Client: Which surface of the target does this nanobody cover? The target is a DUF1922 domain-containing protein from a Candidatus Bathyarchaeota archaeon.

Target sequence: MSKRQFKIYKCPECGRLSLTSSSKSAKCPYCSTVVHLTPSRILARFQNAREASEYLKRLKSRKSEFKML

Starting nanobody: QVQLQESGGGLVQAGGSLRLSCAASGNSVSLYVVGWYRQAPGKERELVASIYRKGNTNYADSVKGRFTISRDNAKNTVYLQMNSLKPEDTAVYYCAARNPGADYYGDDSERDYQYWGQGTQVTVSS

In silico complex, binder last:
């Protein structure tokens, strides 16, 4: 059974962060835009969903990490 | 192609409020991701706020809760409402726009922004 890769990506239309296991494109759960998953849109990759979800929660709760520095 | 012109800057006392305007011409402002950037003397330019095509907004931590970015499509203008101003908000404020797909550096990097206004000075006195 092949391992899935979980990605945190940024939607170019709405700018929100989301989690996907898709390889090429994902539907943004906030604005329904079909996002082509280019390297600049992928912030991080994980081997399991729990790591990805925990990381995403931290990014959303840590206000400075995503927008600046 | 779009042209941007900022207005509304000036001198204001700490604790005061100011509203900046970014008037767009040549194209609809609703087609772009629009950002406000600021640069204090001797400092690097930094993102203050951005509004995405679908209306979602992002803010720098230093201004969150005090500044509000908004868009009025009928007036083809993006605003930055600045409340509870502090001396450290003193800077030249720039309006910038990019196509949503022009996210080559990502993370609202100023390098992805193709169109820039001339800047408007905001000075907050203590």
């Amino acid at each position: 059974m092949s391992k899935r890769q979980f990605k945190i990506y940024k939607c170019p239309e709405c700018g929100r962060l989301s989690l996907t296991s898709s390889s090429k494109s994902a539907k943004c759960p906030y604005c329904s835009t079909v996002v082509h998953l280019t390297p600049s849109r992928i912030l991080a990759r994980f081997q399991n969903a729990r790591e990805a979800s925990e990381y995403l929660k931290r990014l959303k709760s840590r206000k400075s990490e995503f927008k600046m520095l | 192609q779009v042209q941007l012109q900022e207005s509304g800057g000036g001198l204001v006392q700490a604790g005061g409020s100011l509203r900046l305007s970014c008037a767009a011409s040549g194209n609809s402002v609703s087609l772009y991701v629009v950002g406000w950037y600021r640069q204090a003397p001797g400092k690097e330019r930094e993102l203050v706020a951005s509004i995405y095509r679908k209306g979602n907004t992002n803010y720098a931590d230093s201004v969150k809760g005090r500044f509000t970015i908004s868009r009025d499509n009928a007036k083809n203008t993006v605003y930055l409402q600045m409340n509870s101003l502090k001396p450290e908000d003193t800077a030249v404020y720039y309006c910038a726009a990019r196509n949503p797909g022009a996210d080559y550096y990502g993370d609202d990097s100023e390098r992805d922004y193709q169109y820039w206004g001339q800047g408007t000075q905001v000075t907050v006195s203590s």

Consultant: With each chain numbered sequentially, not by an antibody scheme, CDR2 covers the target's K10 to R16 stretch and nearby C31, while CDR3 reaches its helical S40 and R41. All structures and outcomes here are computed predictions, not measurements.

Client: Does Y105R, in CDR3, make a better binder?

Consultant: No, it is predicted to be a poorer binder. The tyrosine only grazes target S40, yet with arginine the nanobody cannot be placed reliably. So faint a contact does not explain the loss.

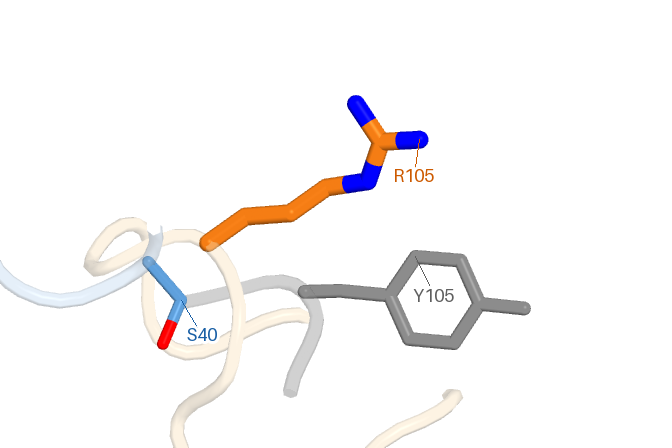
Y105R is overlaid on the earlier pose near target S40, with the old side chain gray, the new one orange and the target blue. Throughout, dashed lines are the polar contacts of just the one model drawn; the description keeps to bonds found in a majority of the models.

Client: Does R53A in CDR2, together with Y105V, enhance binding?

Consultant: No, predicted binding drops. Binder R53 makes a salt bridge and a backbone hydrogen bond with target E13, and the variant has no dependable pose. Losing the positive charge may matter, but the valine could contribute too.

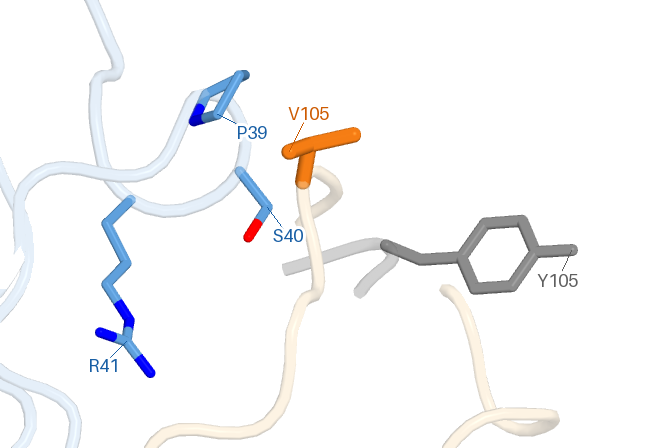
Y105V is overlaid on the earlier pose beside target P39, S40 and R41.

Client: How does R53P alter recognition of the target?

Consultant: Modelled recognition worsens, so the starting design stays. The pose becomes uncertain. Proline cannot form the salt bridge to target E13, and its ring may also distort the loop's backbone.

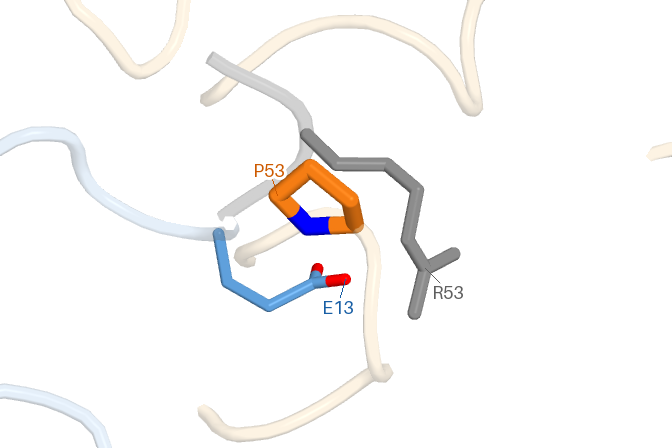
R53P is shown with target E13.

Client: Is the D107G version, altered in CDR3, a better binder?

Consultant: Yes, it is predicted to be far better, and becomes the best design so far. The aspartate only brushes target K10 and the glycine has no consistent contact, so direct interactions don't explain the gain. Perhaps extra flexibility or one less negative charge helps CDR3 settle.

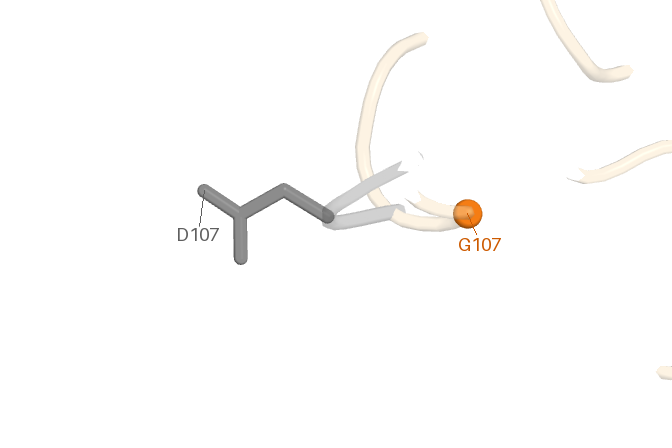
D107G is shown with the old binder overlaid on the new pose and no target residue close enough to draw.

Client: Does adding G101Y and Y104K in CDR3 enhance binding?

Consultant: Yes, predicted binding improves, and both carry forward. Where glycine skims target R41, the new tyrosine rests against target P12 and E13 and hydrogen bonds to E13, while binder P100 loses its close fit there. Position 104 grazes target S40 either way. The contacts point toward Y101, but this step doesn't separate the replacements.

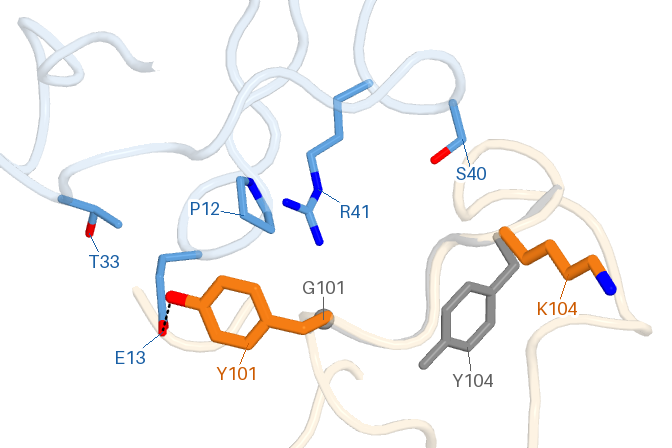
G101Y and Y104K are shown with target P12, E13, T33, S40 and R41.

Client: How do Y52K in CDR2 and Y101H alter recognition?

Consultant: Predicted recognition worsens sharply. Binder Y52 lies across target P12 through G15, and binder Y101 also meets P12 and E13. With both replaced, no reliable pose emerges. That loop may need broad aromatic cover, though neither replacement can be blamed alone.

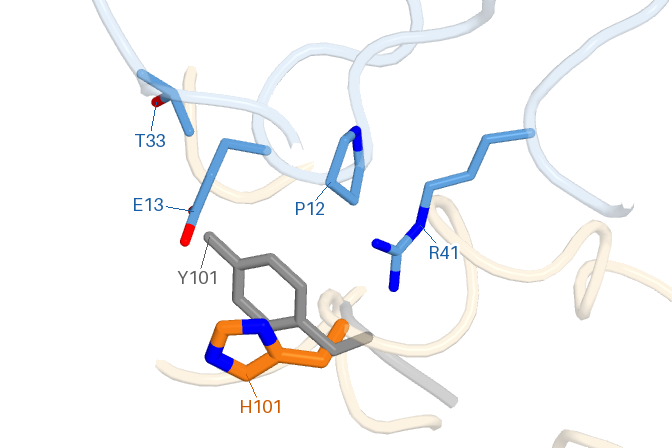
Y101H is overlaid on the earlier pose near target P12, E13, T33 and R41.

Client: Does P100K, in CDR3, beat the best design so far?

Consultant: No, it is modelled as a far poorer binder. The proline has only glancing contact with target P12 and E13, yet lysine leaves the pose unresolved. Proline's value may lie in shaping CDR3.

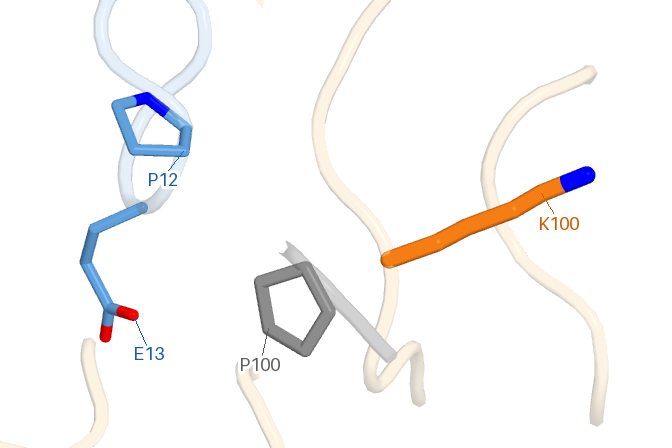
P100K is shown with target P12 and E13.

Client: Does P100G enhance binding?

Consultant: No, it greatly reduces predicted binding. Glycine still skims target P12, so little contact is lost. Since both a long side chain and none at all fare badly, proline's rigidity is a likelier explanation than size.

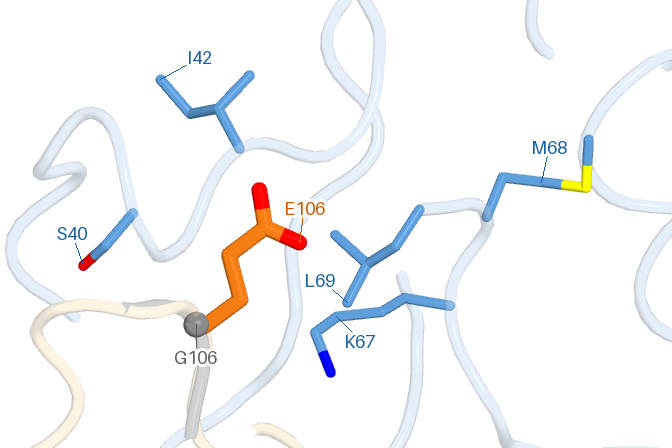
G106E is shown with target S40, I42, K67, M68 and L69.

Client: That glycine result belongs one step later, after N56G in CDR2 with G106E in CDR3. How does this pair alter recognition?

Consultant: Predicted recognition is about unchanged, and neither is kept. Binder N56 hydrogen bonds to the backbone of target C14 and leans on R16, whereas glycine merely brushes C14. Position 106 trades a backbone hydrogen bond to target K10 for contact with S40. The pose shifts, and binder K54 gains a hydrogen bond to target T33, so gains may offset losses. P100G therefore starts from the same design as P100K, and is also dropped.

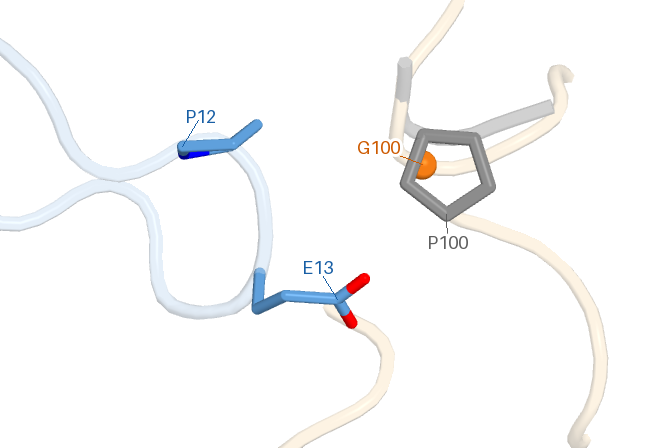
P100G is shown with target P12 and E13.

Client: Do N56S and N58F, both in CDR2, make a better binder?

Consultant: Yes, the pair is predicted to be better, and both carry forward. Serine keeps the hydrogen bond to target C14's backbone but gives up R16. Where binder N58 hardly reaches target K63, phenylalanine nestles against G15, R16, E65 and F66. Bridging these target segments plausibly helps, although serine's share is unknown.

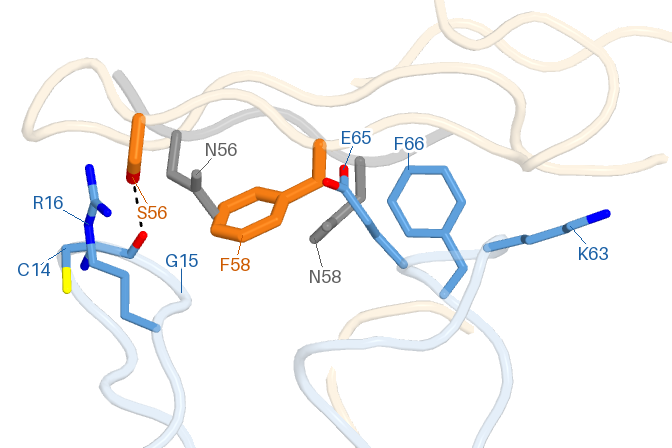
N58F and N56S are shown with target C14, G15, R16, K63, E65 and F66.

Client: Does R53K with F58M enhance binding?

Consultant: No, expected binding falls. Lysine preserves the salt bridge to target E13, but methionine makes no lasting contact, and binder Y52 loses its fit against target P12. That suggests the missing ring matters, without isolating it.

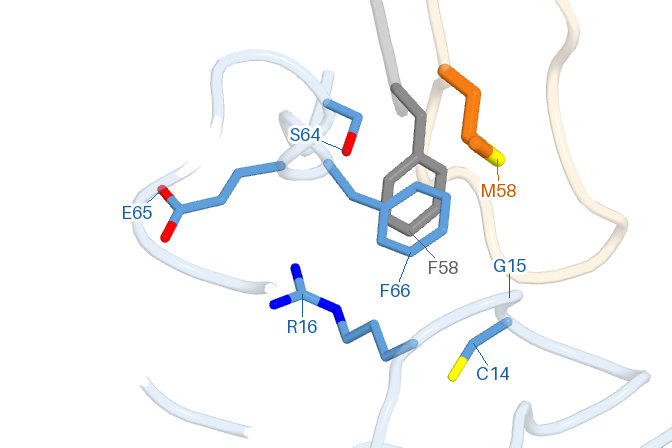
F58M is shown with target G15, R16, E65 and F66 and their neighbours.

Client: How does F58Y alone alter recognition?

Consultant: Computed recognition worsens. Tyrosine rests against target K63 instead of G15, R16, E65 and F66. Its added hydroxyl may be hard to accommodate where phenylalanine sits.

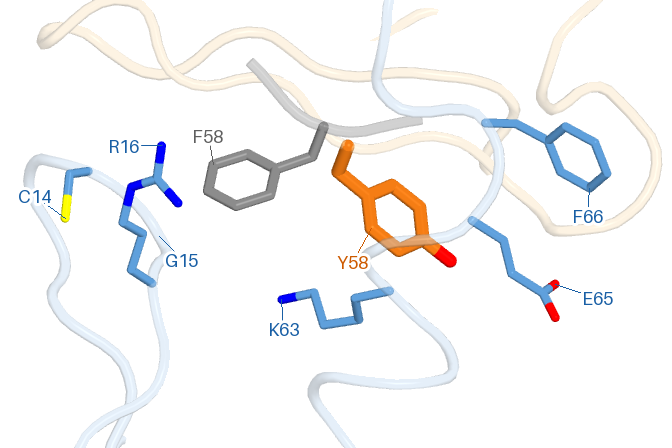
F58Y is shown with target C14, G15, R16, K63, E65 and F66.

Client: Is the Y52N version a better binder?

Consultant: No, it is predicted to be far poorer. Without the ring spanning target P12 through G15, the nanobody finds no convincing placement. Asparagine can hydrogen bond, but is probably too small and polar to cover that loop.

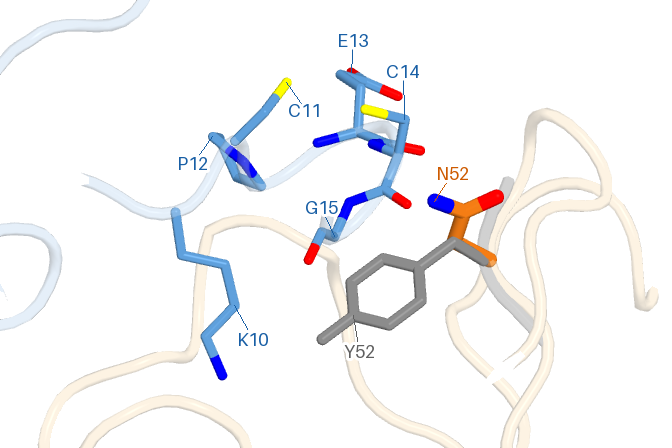
Y52N is overlaid on the earlier pose beside target K10 through G15.

Client: Does F58S with G106E enhance binding?

Consultant: No, predicted binding falls steeply. Serine holds none of the ring's contacts, and binder Y52 slips from target P12. The glutamate keeps the backbone hydrogen bond to target K10 and adds contact with S40, so serine is the likelier cause, though the two change together.

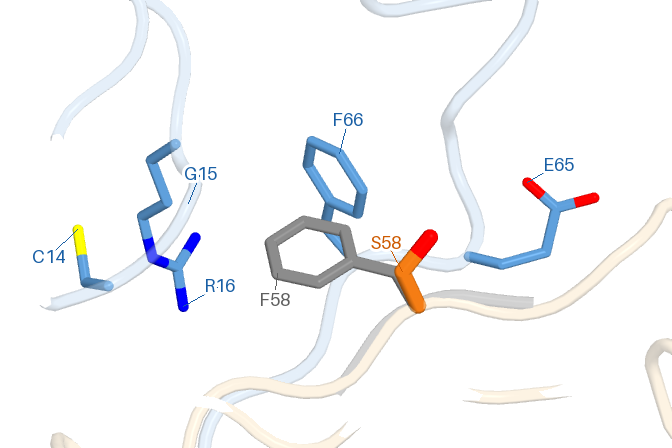
F58S is shown with target C14, G15, R16, E65 and F66.

Client: How do Y52N and K104N together alter recognition?

Consultant: Modelled recognition becomes much worse. The pose is again uncertain. Binder K104 only grazes target S40, and Y52N alone already does comparable harm, so uncovering the target's P12 to G15 loop could account for it.

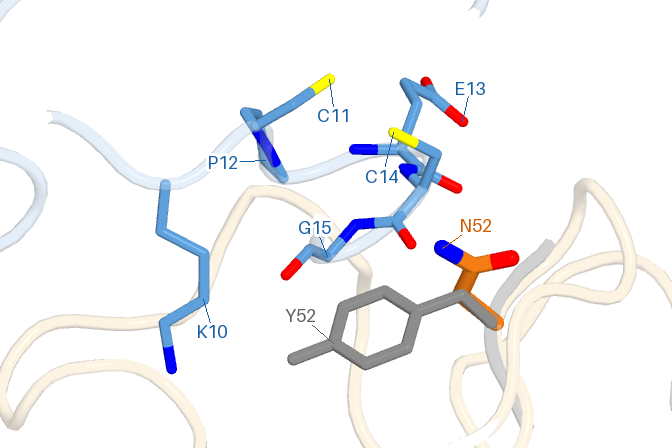
Y52N is shown on the earlier pose with target K10, C11, P12, E13, C14 and G15.

Client: Is F58L better than the best design so far?

Consultant: No, it is a poorer binder in the predictions. Leucine keeps contact with target F66 but loses G15, R16 and E65. Being hydrophobic seems insufficient without the reach of a flat ring.

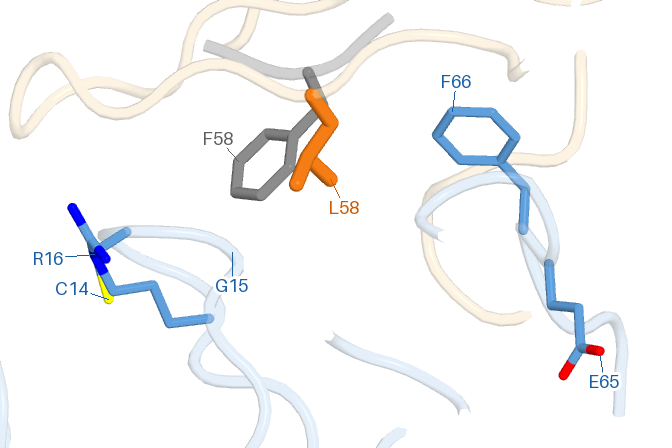
F58L is shown with target C14, G15, R16, E65 and F66.

Client: Does R53A, with D108Q in CDR3, enhance binding?

Consultant: No, it greatly reduces predicted binding. Binder R53 forms a salt bridge with target E13, while binder D108 forms one with target K10 and lies against F66. With both charges gone, no trustworthy pose remains. The pairings probably help orient the nanobody, but their separate worth is unclear.

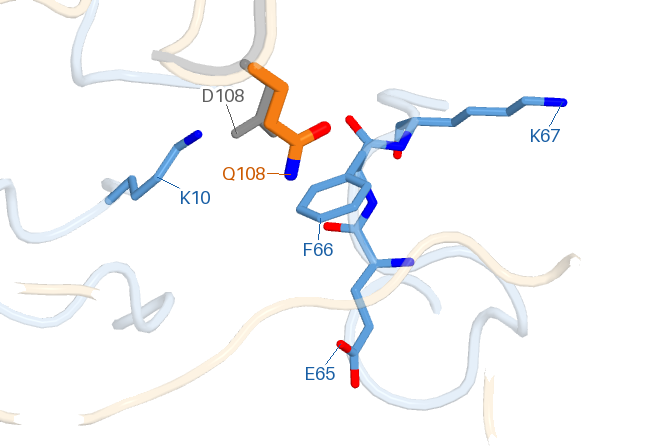
D108Q is overlaid on the earlier pose near target K10, E65, F66 and K67.

Client: Which design comes out best overall?

Consultant: The one carrying D107G, G101Y, Y104K, N56S and N58F. It is predicted to bind far better than the start, with a confidently modelled interface.

Final sequence: QVQLQESGGGLVQAGGSLRLSCAASGNSVSLYVVGWYRQAPGKERELVASIYRKGSTFYADSVKGRFTISRDNAKNTVYLQMNSLKPEDTAVYYCAARNPYADKYGGDSERDYQYWGQGTQVTVSS

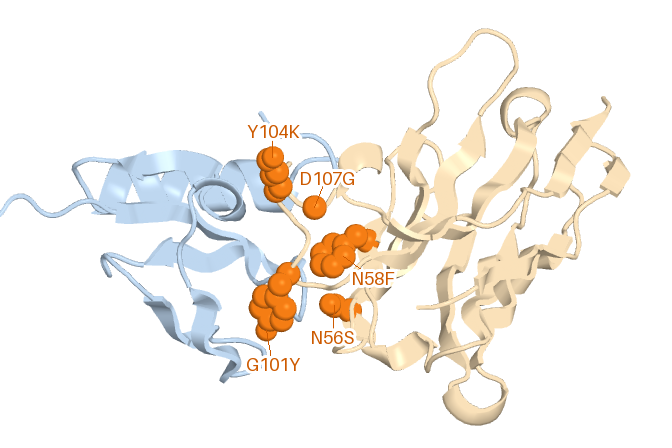
The final complex shows the target in pale blue and the binder in pale orange, with side chains that differ from the start as orange spheres.

Client: What does this target want from a binder?

Consultant: The predictions favor aromatic cover over its P12 to G15 loop, from binder Y52 with Y101 alongside, and phenylalanine at binder position 58, spanning target G15, R16, E65 and F66. Around these sit complementary charges: binder R53, D103 and D108 pair with target E13, R41 and K10 respectively. Binder K54 and S56 hydrogen bond to the target loop's backbone, while framework L47 and A60 meet target F66.

In CDR3, the predictions favor proline at 100 and glycine at 107, probably for loop shape. They disfavor asparagine at 52, proline at 53, tyrosine or leucine at 58, lysine or glycine at 100, arginine at 105, and removing the charges at 53 and 108 together.